# Side-chain replacements in a minibinder against an anti-sigma factor antagonist

The target is an anti-sigma factor antagonist from Acidobacteriota.

Target sequence: MSPRREKRNTVALEITLREQGDVTILDLNGRATIGLGNDLLNAKLRQVVDSGAKKLLINLAGMTQIDSSGISSVVRTFVTMERSNGSLKLLSPLGRVKEVLAVTRLLAAIPTFEDEAKALASFR

Starting binder sequence: SRRFRRALRALIDDLRREARRRGSPALRELVARLERYLDDPEGQDPDEFFDEIMAFIARNGRELDLDPATVRRIMSVFADAN

Predicted structure:
């Protein structure tokens, strides 16, 4: 009798941090859904805020799904940063992620860009 | 908190007026959900409730047709819930 479980059901979200000047960029790849993905997203967003970042760009190009908990984490971070004289902006939401953000009107409520260079320039 | 409850009550009042003006069933239901939460905010975790509200808005987005200022206001109110 051998183990049946394979690894196809693993990792939902990978987060890479980059910096361009004084802008912090988070590259999100995968899914921010209930469980580990949302925990990782929330923890990373909190770390960035606690580190004192004032300019945060969240790159959504590699994100395939986001649920209401992931959206809530981004929204709370956006409001927190605005209250501390910082800014949070979105980059390249695609597919289902873009649709969810559009129907909730978040694409109009949070500054959103399709081009990284334009997004970075907007922080100046 | 007292600040959260005041802000939520003010939001509800504004949305109720809008729902009445538009005759919107989806907006009336959003108001009803917010009212039920305000009546017993200790009965549910604010983050869980906010998740439910965002899911409701996503399901009913076209019918709700919320303007961005209203969405930002909802975001700000629930950012204070914790």
């Amino acid at each position: 009798m051998s183990p049946r479980r394979e690894k196809r059901n693993t990792v939902a979200l990978e987060i890479t941090l980059r910096e361009q000047g004084d802008v912090t960029i988070l590259d999100l790849n995968g899914r921010a859904t209930i469980g580990l993905g949302n925990d990782l997203l929330n923890a990373k967003l909190r770390q960035v805020v606690d580190s004192g970042a004032k300019k945060l760009l969240i790159n959504l190009a590699g994100m395939t799904q986001i649920d209401s908990s992931g959206i809530s984490s981004v929204v709370r971070t956006f409001v927190t940063m605005e209250r501390s004289n910082g800014s949070l902006k979105l980059l390249s939401p695609l597919g289902r992620v873009k649709e969810v953000l559009a129907v909730t009107r978040l694409l109009a409520a949070i500054p959103t860009f399709e081009d990284e260079a334009k997004a970075l320039a907007s922080f100046r | 908190s007292r600040r959260f409850r005041r802000a939520l009550r003010a939001l509800i009042d504004d949305l109720r007026r809008e729902a009445r003006r538009r005759g919107s069933p989806a907006l009336r239901e959003l108001v009803a959900r917010l009212e039920r939460y305000l009546d017993d905010p200790e009965g549910q975790d604010p983050d869980e409730f906010f998740d439910e509200i965002m899911a409701f808005i996503a399901r009913n987005g076209r019918e709700l047709d919320l303007d961005p200022a209203t969405v930002r206001r909802i975001m700000s109110v629930f950012a204070d819930a914790n």

All structures and effects on binding described here are computational predictions, not measurements.

## The contact faces of binder helices 3 and 4

Design 1 makes the replacement A58M in binder helix 3, where the alanine only grazes target V103 and T104. Judged against the starting binder, A58M is predicted to improve binding. The methionine lies against target D67, S68, V100 and T104, although a salt bridge between binder D47 and target R76 is lost. A long, flexible, nonpolar side chain probably fills space that the alanine methyl group leaves open. A58M is carried forward.

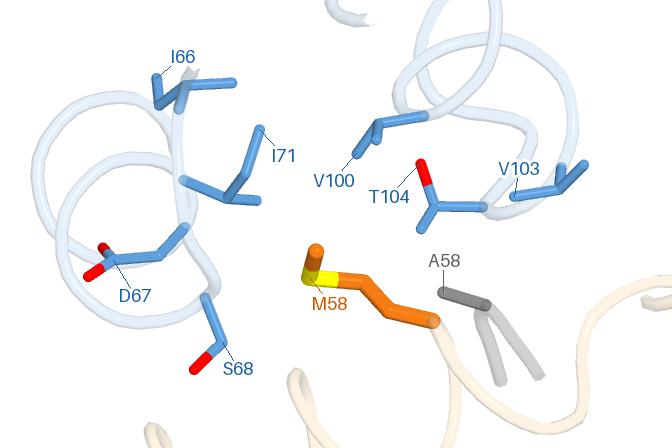
A58M is shown with the old side chain in gray, the new one in orange and target residues, including D67, S68, V100, V103 and T104, in blue. These views use one predicted model apiece and draw its polar contacts as dashes; the text follows the consensus of the predictions, so the two can differ.

Design 2 combines R72Q and A79E in binder helix 4. The arginine rests on target A109 and hydrogen-bonds to its backbone, while the alanine sits against target V79. Once both replacements are made, the modelled interaction is weakened, and neither is kept. Binder Q72 retains the A109 contacts and adds target F78, binder E79 touches target V79 and R83 and hydrogen-bonds to target T80, and the salt bridge from binder D47 to target R76 returns. These gains do not explain the decline. Removing a positive charge or placing a carboxylate beside a valine could be costly, but the two effects cannot be separated.

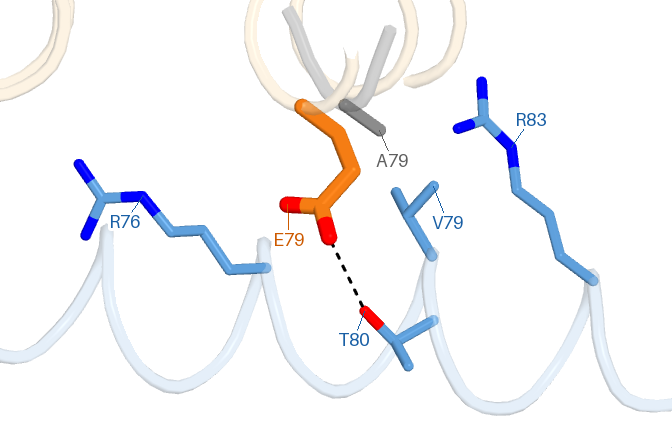
A79E is shown beside target R76, V79, T80 and R83.

Design 3 introduces A79W alone, at the same helix 4 alanine that meets target V79. Carrying A79W, the predicted complex appears less stable than that of the best design so far, so alanine stays. The tryptophan still contacts only target V79, and binder D47 again pairs with target R76. The large ring finds no additional partner, which suggests that a small side chain suits this site better.

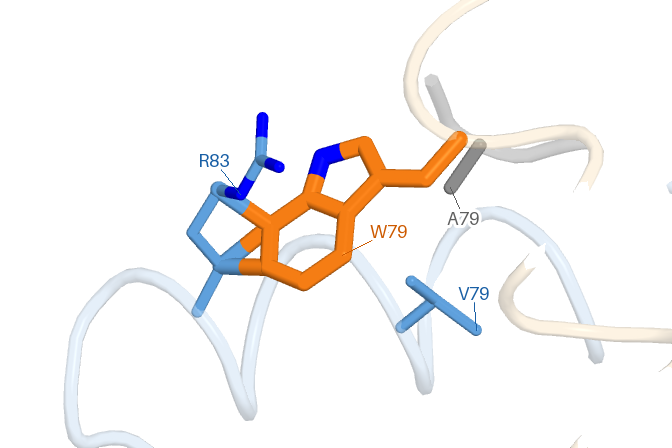
A79W is shown with target V79 and R83.

Design 4 makes M58W, replacing the helix 3 methionine that spans target D67, S68, V100 and T104. With this replacement, affinity is expected to decrease, and methionine is retained. The tryptophan reaches the same target residues, and binder F50 gains a contact with target R76. The difference may lie in the quality of the fit, since a rigid indole cannot follow the surface as a flexible methionine can.

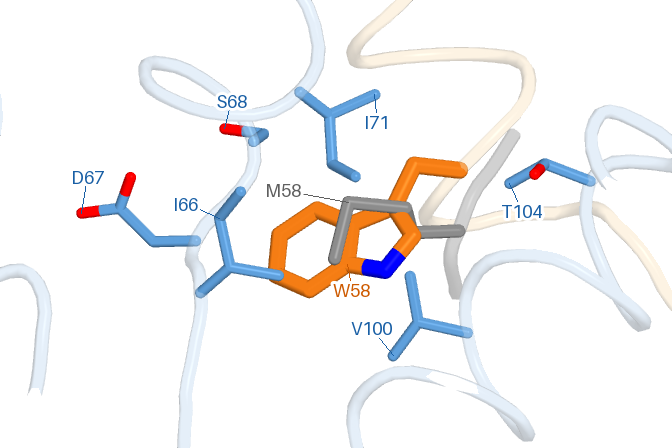
M58W is shown among target I66, D67, S68, I71, V100 and T104.

Design 5 carries R62K in binder helix 3, at an arginine that has no persistent target contact at this stage. Judged against the best design so far, R62K confers essentially no change in predicted binding and is not adopted. The lysine also finds no lasting partner. Exchanging one long, positively charged side chain for another probably alters little here.

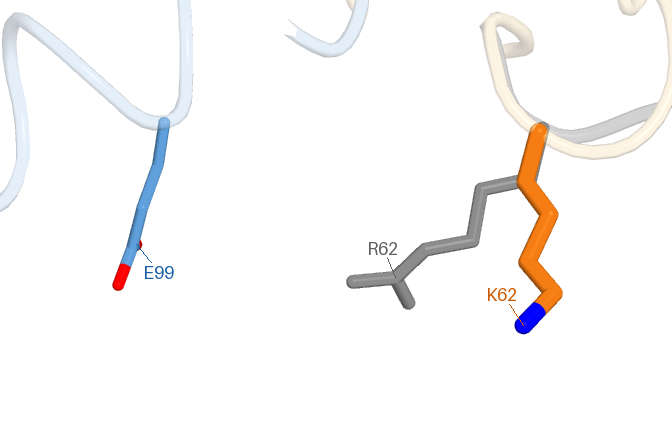
R62K is shown with target E99.

Design 6 pairs M58E in helix 3 with S76E in helix 4. The methionine covers target D67, S68, V100 and T104, and the serine makes a backbone hydrogen bond with target R83. Once the pair is introduced, the computed interaction is preserved at about its previous level, and the best design so far is unchanged.

Binder E58 still touches target V100 and forms a salt bridge with target R96, while binder E76 keeps the backbone bond and adds a contact with target V79. Elsewhere, binder D47 pairs with target R76, and binder D51 gains hydrogen bonds to target S68 and S69. New polar contacts may make up for lost packing, or one replacement may offset the other, so neither can be called neutral alone.

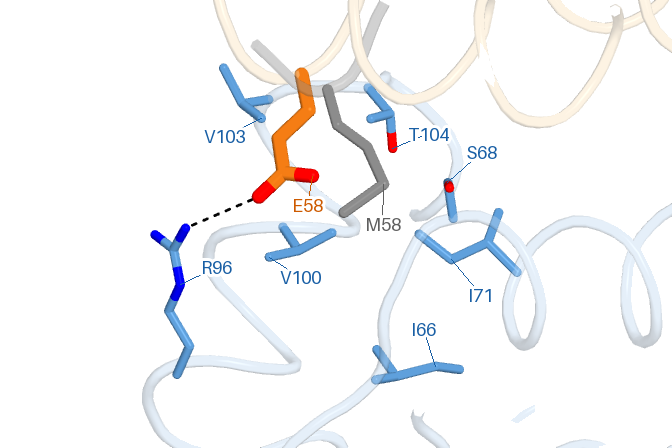
M58E is shown with target residues including S68, R96, V100 and T104.

Design 7 makes F50A in binder helix 3, removing a ring that lies across target S72 and V75. Carrying F50A, the modelled complex appears about as stable as that of the best design so far, and the replacement is not taken forward. The alanine only brushes target S72. Binder D51 gains packing and a hydrogen bond with target S69, binder M54 reaches target S68, and binder R72 loses its hydrogen bond to the backbone of target A109. Small adjustments along helix 3 may compensate for the missing ring.

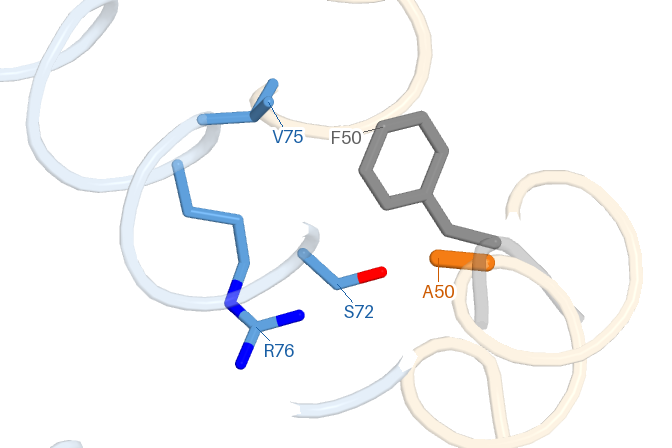
F50A is shown beside target S72, V75 and R76.

Design 8 introduces M58P at the helix 3 methionine that contacts target D67, S68, V100 and T104. With proline here, affinity is predicted to fall sharply, and methionine stays. The binder can no longer be placed reliably on the target, so no new contacts can be described. Proline lacks the amide hydrogen needed for helical hydrogen bonding, and it probably distorts helix 3 as well as removing the methionine's packing.

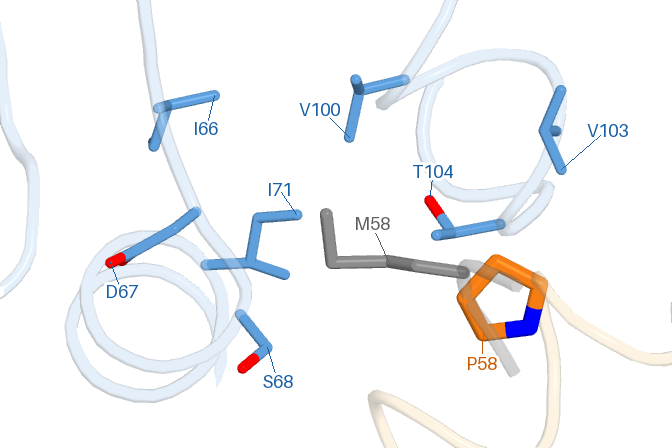
M58P is shown with target residues including D67, S68, V100 and T104.

## The binder loop at target R105 and its flanking helices

Design 9 makes L66A in the binder loop between helices 3 and 4, where the leucine forms a backbone hydrogen bond with target R105. Judged against the best design so far, L66A confers diminished predicted binding and is dropped. The alanine makes the same backbone bond, so the target contacts do not account for the result. The leucine side chain may help to hold the loop in position within the binder.

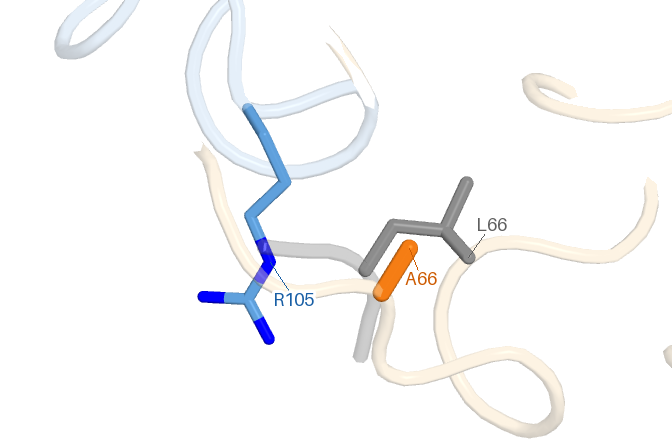
L66A is shown next to target R105.

Design 10 carries D65W in the same loop, replacing an aspartate that forms a salt bridge with target R105. Once D65W is made, the modelled interaction is strengthened. The salt bridge disappears, and the tryptophan lies against target R105 instead. Arginine offers a flat guanidinium group and an aliphatic stem, both of which suit an aromatic ring. Such packing may be worth more here than a charge pair that has to compete with water. D65W joins A58M in the best design so far.

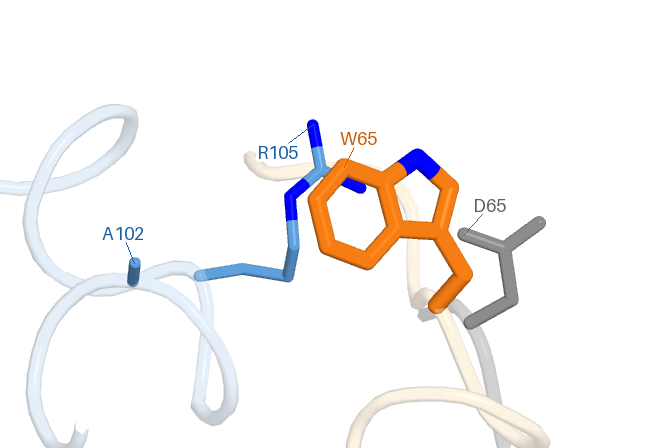
D65W is shown with target A102 and R105.

Design 11 combines D51E in helix 3 with S76E in helix 4. At this stage the aspartate hydrogen-bonds to target S72 and forms a salt bridge with target R76, while the serine makes only glancing contact with target V79. Carrying both replacements, the predicted complex appears more stable than that of the best design so far, and both are kept.

Binder E51 gives up the aspartate's polar contacts and rests against target S69. Binder E76 engages target R83 through a backbone hydrogen bond and a salt bridge. The new charge pair is a plausible contributor, but so is the altered fit at binder position 51, and the gain can be assigned only to the pair.

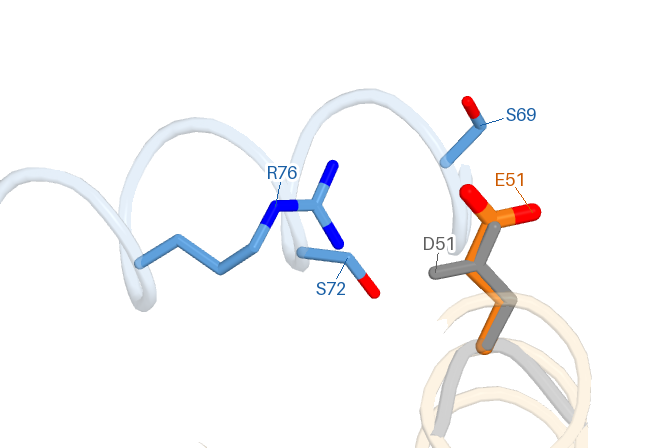
D51E is shown beside target S69, S72 and R76.

Design 12 restores two starting residues through E51D and W65D. The glutamate in helix 3 touches target S69, and the loop tryptophan lies on target R105. With these reversions, affinity is expected to decrease greatly, and neither is adopted. Binder D51 touches target S69, hydrogen-bonds with target S68 and S72 and pairs with target R76, while binder D65 recovers its salt bridge to target R105. A richer polar network therefore need not mean better predicted binding. Losing the tryptophan probably contributes, given design 10, although the share due to E51D is unknown.

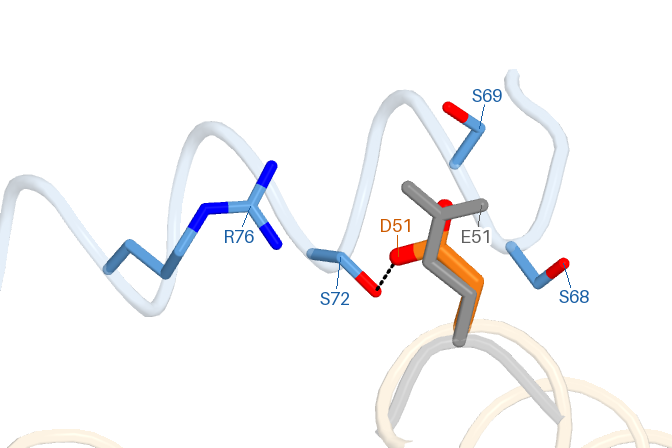
E51D is shown with target S68, S69, S72 and R76.

## The binder framework around the interface

Design 13 makes R20E in binder helix 1, at an arginine with no lasting contact with the target. Judged against the best design so far, R20E confers no appreciable change in computed binding and is not retained. The glutamate is likewise out of reach of the target, which probably explains why a full charge reversal is tolerated.

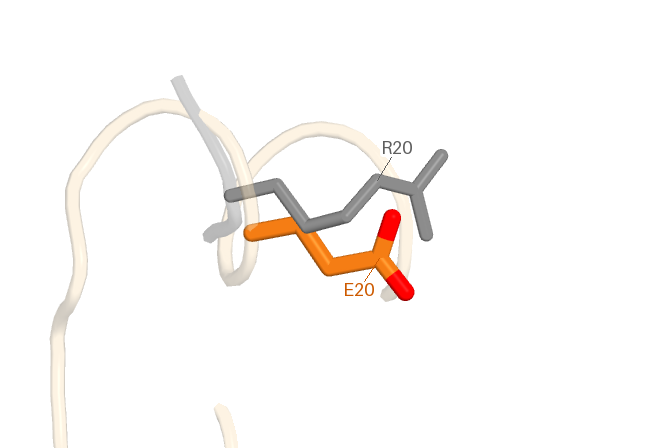
R20E is shown, with no target residue near enough to be drawn.

Design 14 introduces R36G in binder helix 2, where the arginine does not engage the target. Once R36G is made, the predicted interaction remains much as in the best design so far, which keeps its arginine. The glycine makes no target contact either. Glycine tends to destabilize helices, but any such cost at this site does not seem to reach the interface.

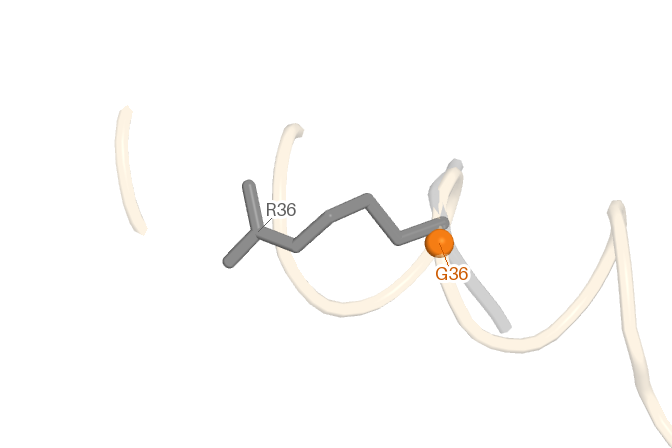
R36G is shown without target residues, as none lies close by.

Design 15 combines L34G in binder helix 2 with R73Q in binder helix 4. Neither original residue holds a consistent contact with the target. Carrying the pair, the modelled complex appears less stable than that of the best design so far, and both are discarded. The new residues also stay clear of the target, but binder R72 loses its salt bridge with target E82, and binder M75 gains a contact with target I110. Removing the leucine may loosen the fold, or the glutamine may change the surroundings of binder R72. The design does not distinguish these possibilities.

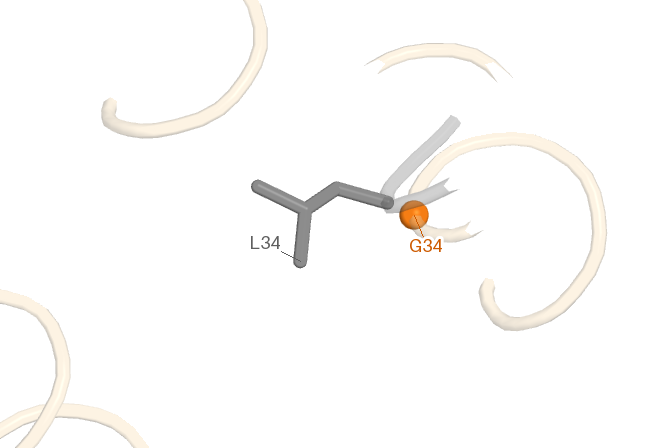
L34G is shown, with no target residue in drawing range.

Design 16 carries E48D in binder helix 3, at a glutamate without a regular partner on the target. With this replacement, predicted affinity stays about the same, and glutamate is kept. The aspartate has no partner either, although binder E51 gains a hydrogen bond to target S69. Shortening the side chain while keeping its charge appears to matter little here.

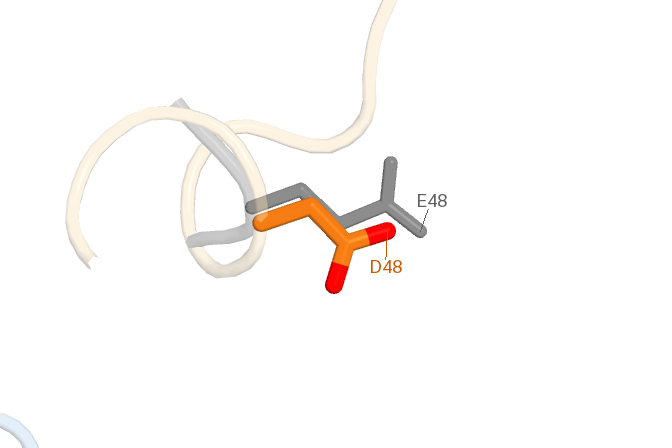
E48D is shown, with no target residue close enough to include.

Design 17 makes F78V in binder helix 4, replacing a phenylalanine that has no sustained contact with the target. Judged against the best design so far, F78V is predicted to diminish binding greatly and is rejected. The valine does not engage the target either, but binder E76 loses its salt bridge with target R83. Binder F50 and M58 gain contacts with target R76 and I71, respectively. Changes on both contact helices suggest that the ring supports their arrangement within the binder, a role that the smaller, β-branched valine may fill poorly.

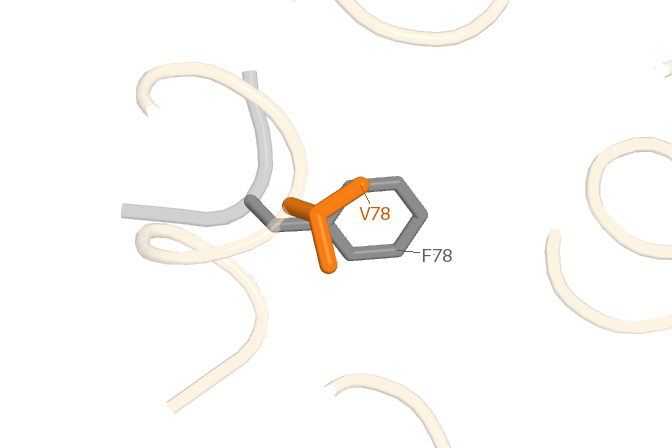
F78V in the binder is shown, with no target residue near enough to appear.

## The interface as a whole

The best design overall is design 11, which carries D51E, A58M, D65W and S76E. Its predicted binding is far better than that of the starting binder, and its interface is modelled with confidence.

Final binder sequence: SRRFRRALRALIDDLRREARRRGSPALRELVARLERYLDDPEGQDPDEFFEEIMAFIMRNGRELWLDPATVRRIMEVFADAN

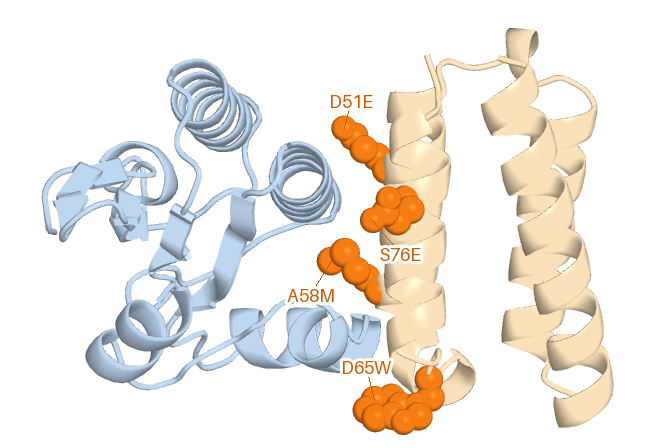
The whole final complex is shown with the target in pale blue, the binder in pale orange and the side chains that differ from the start as orange spheres.

On binder helix 3, the predictions favor a long, flexible side chain at position 58, where methionine spans target D67, S68, V100 and T104. Alanine and tryptophan do worse and proline far worse, while glutamate, tested only alongside S76E, roughly holds level. Binder I57 and R62 border this patch at target T104 and V103. Binder F50 covers target S72 and V75, but it can be reduced to alanine with little predicted effect.

In the binder loop, the predictions favor tryptophan over aspartate at position 65, facing target R105, and leucine over alanine at position 66. Binder helix 4 continues the interface with P68 and V71 on target R105, R72 on target F78, E82 and A109, and M75 on the nonpolar patch of target V75, F78 and V79. A small residue is preferred at binder position 79, and acidic side chains at binder positions 76 and 80 pair with target R83. The glutamates at binder positions 51 and 76 are supported as a pair.

The predictions argue against proline within helix 3, bulky rings at binder positions 58 and 79, and choosing residues merely to add salt bridges or hydrogen bonds. They also favor keeping the large hydrophobic residues that probably support the binder's shape, namely F78, L66 and, less certainly, L34, even where their side chains have no partner on the target.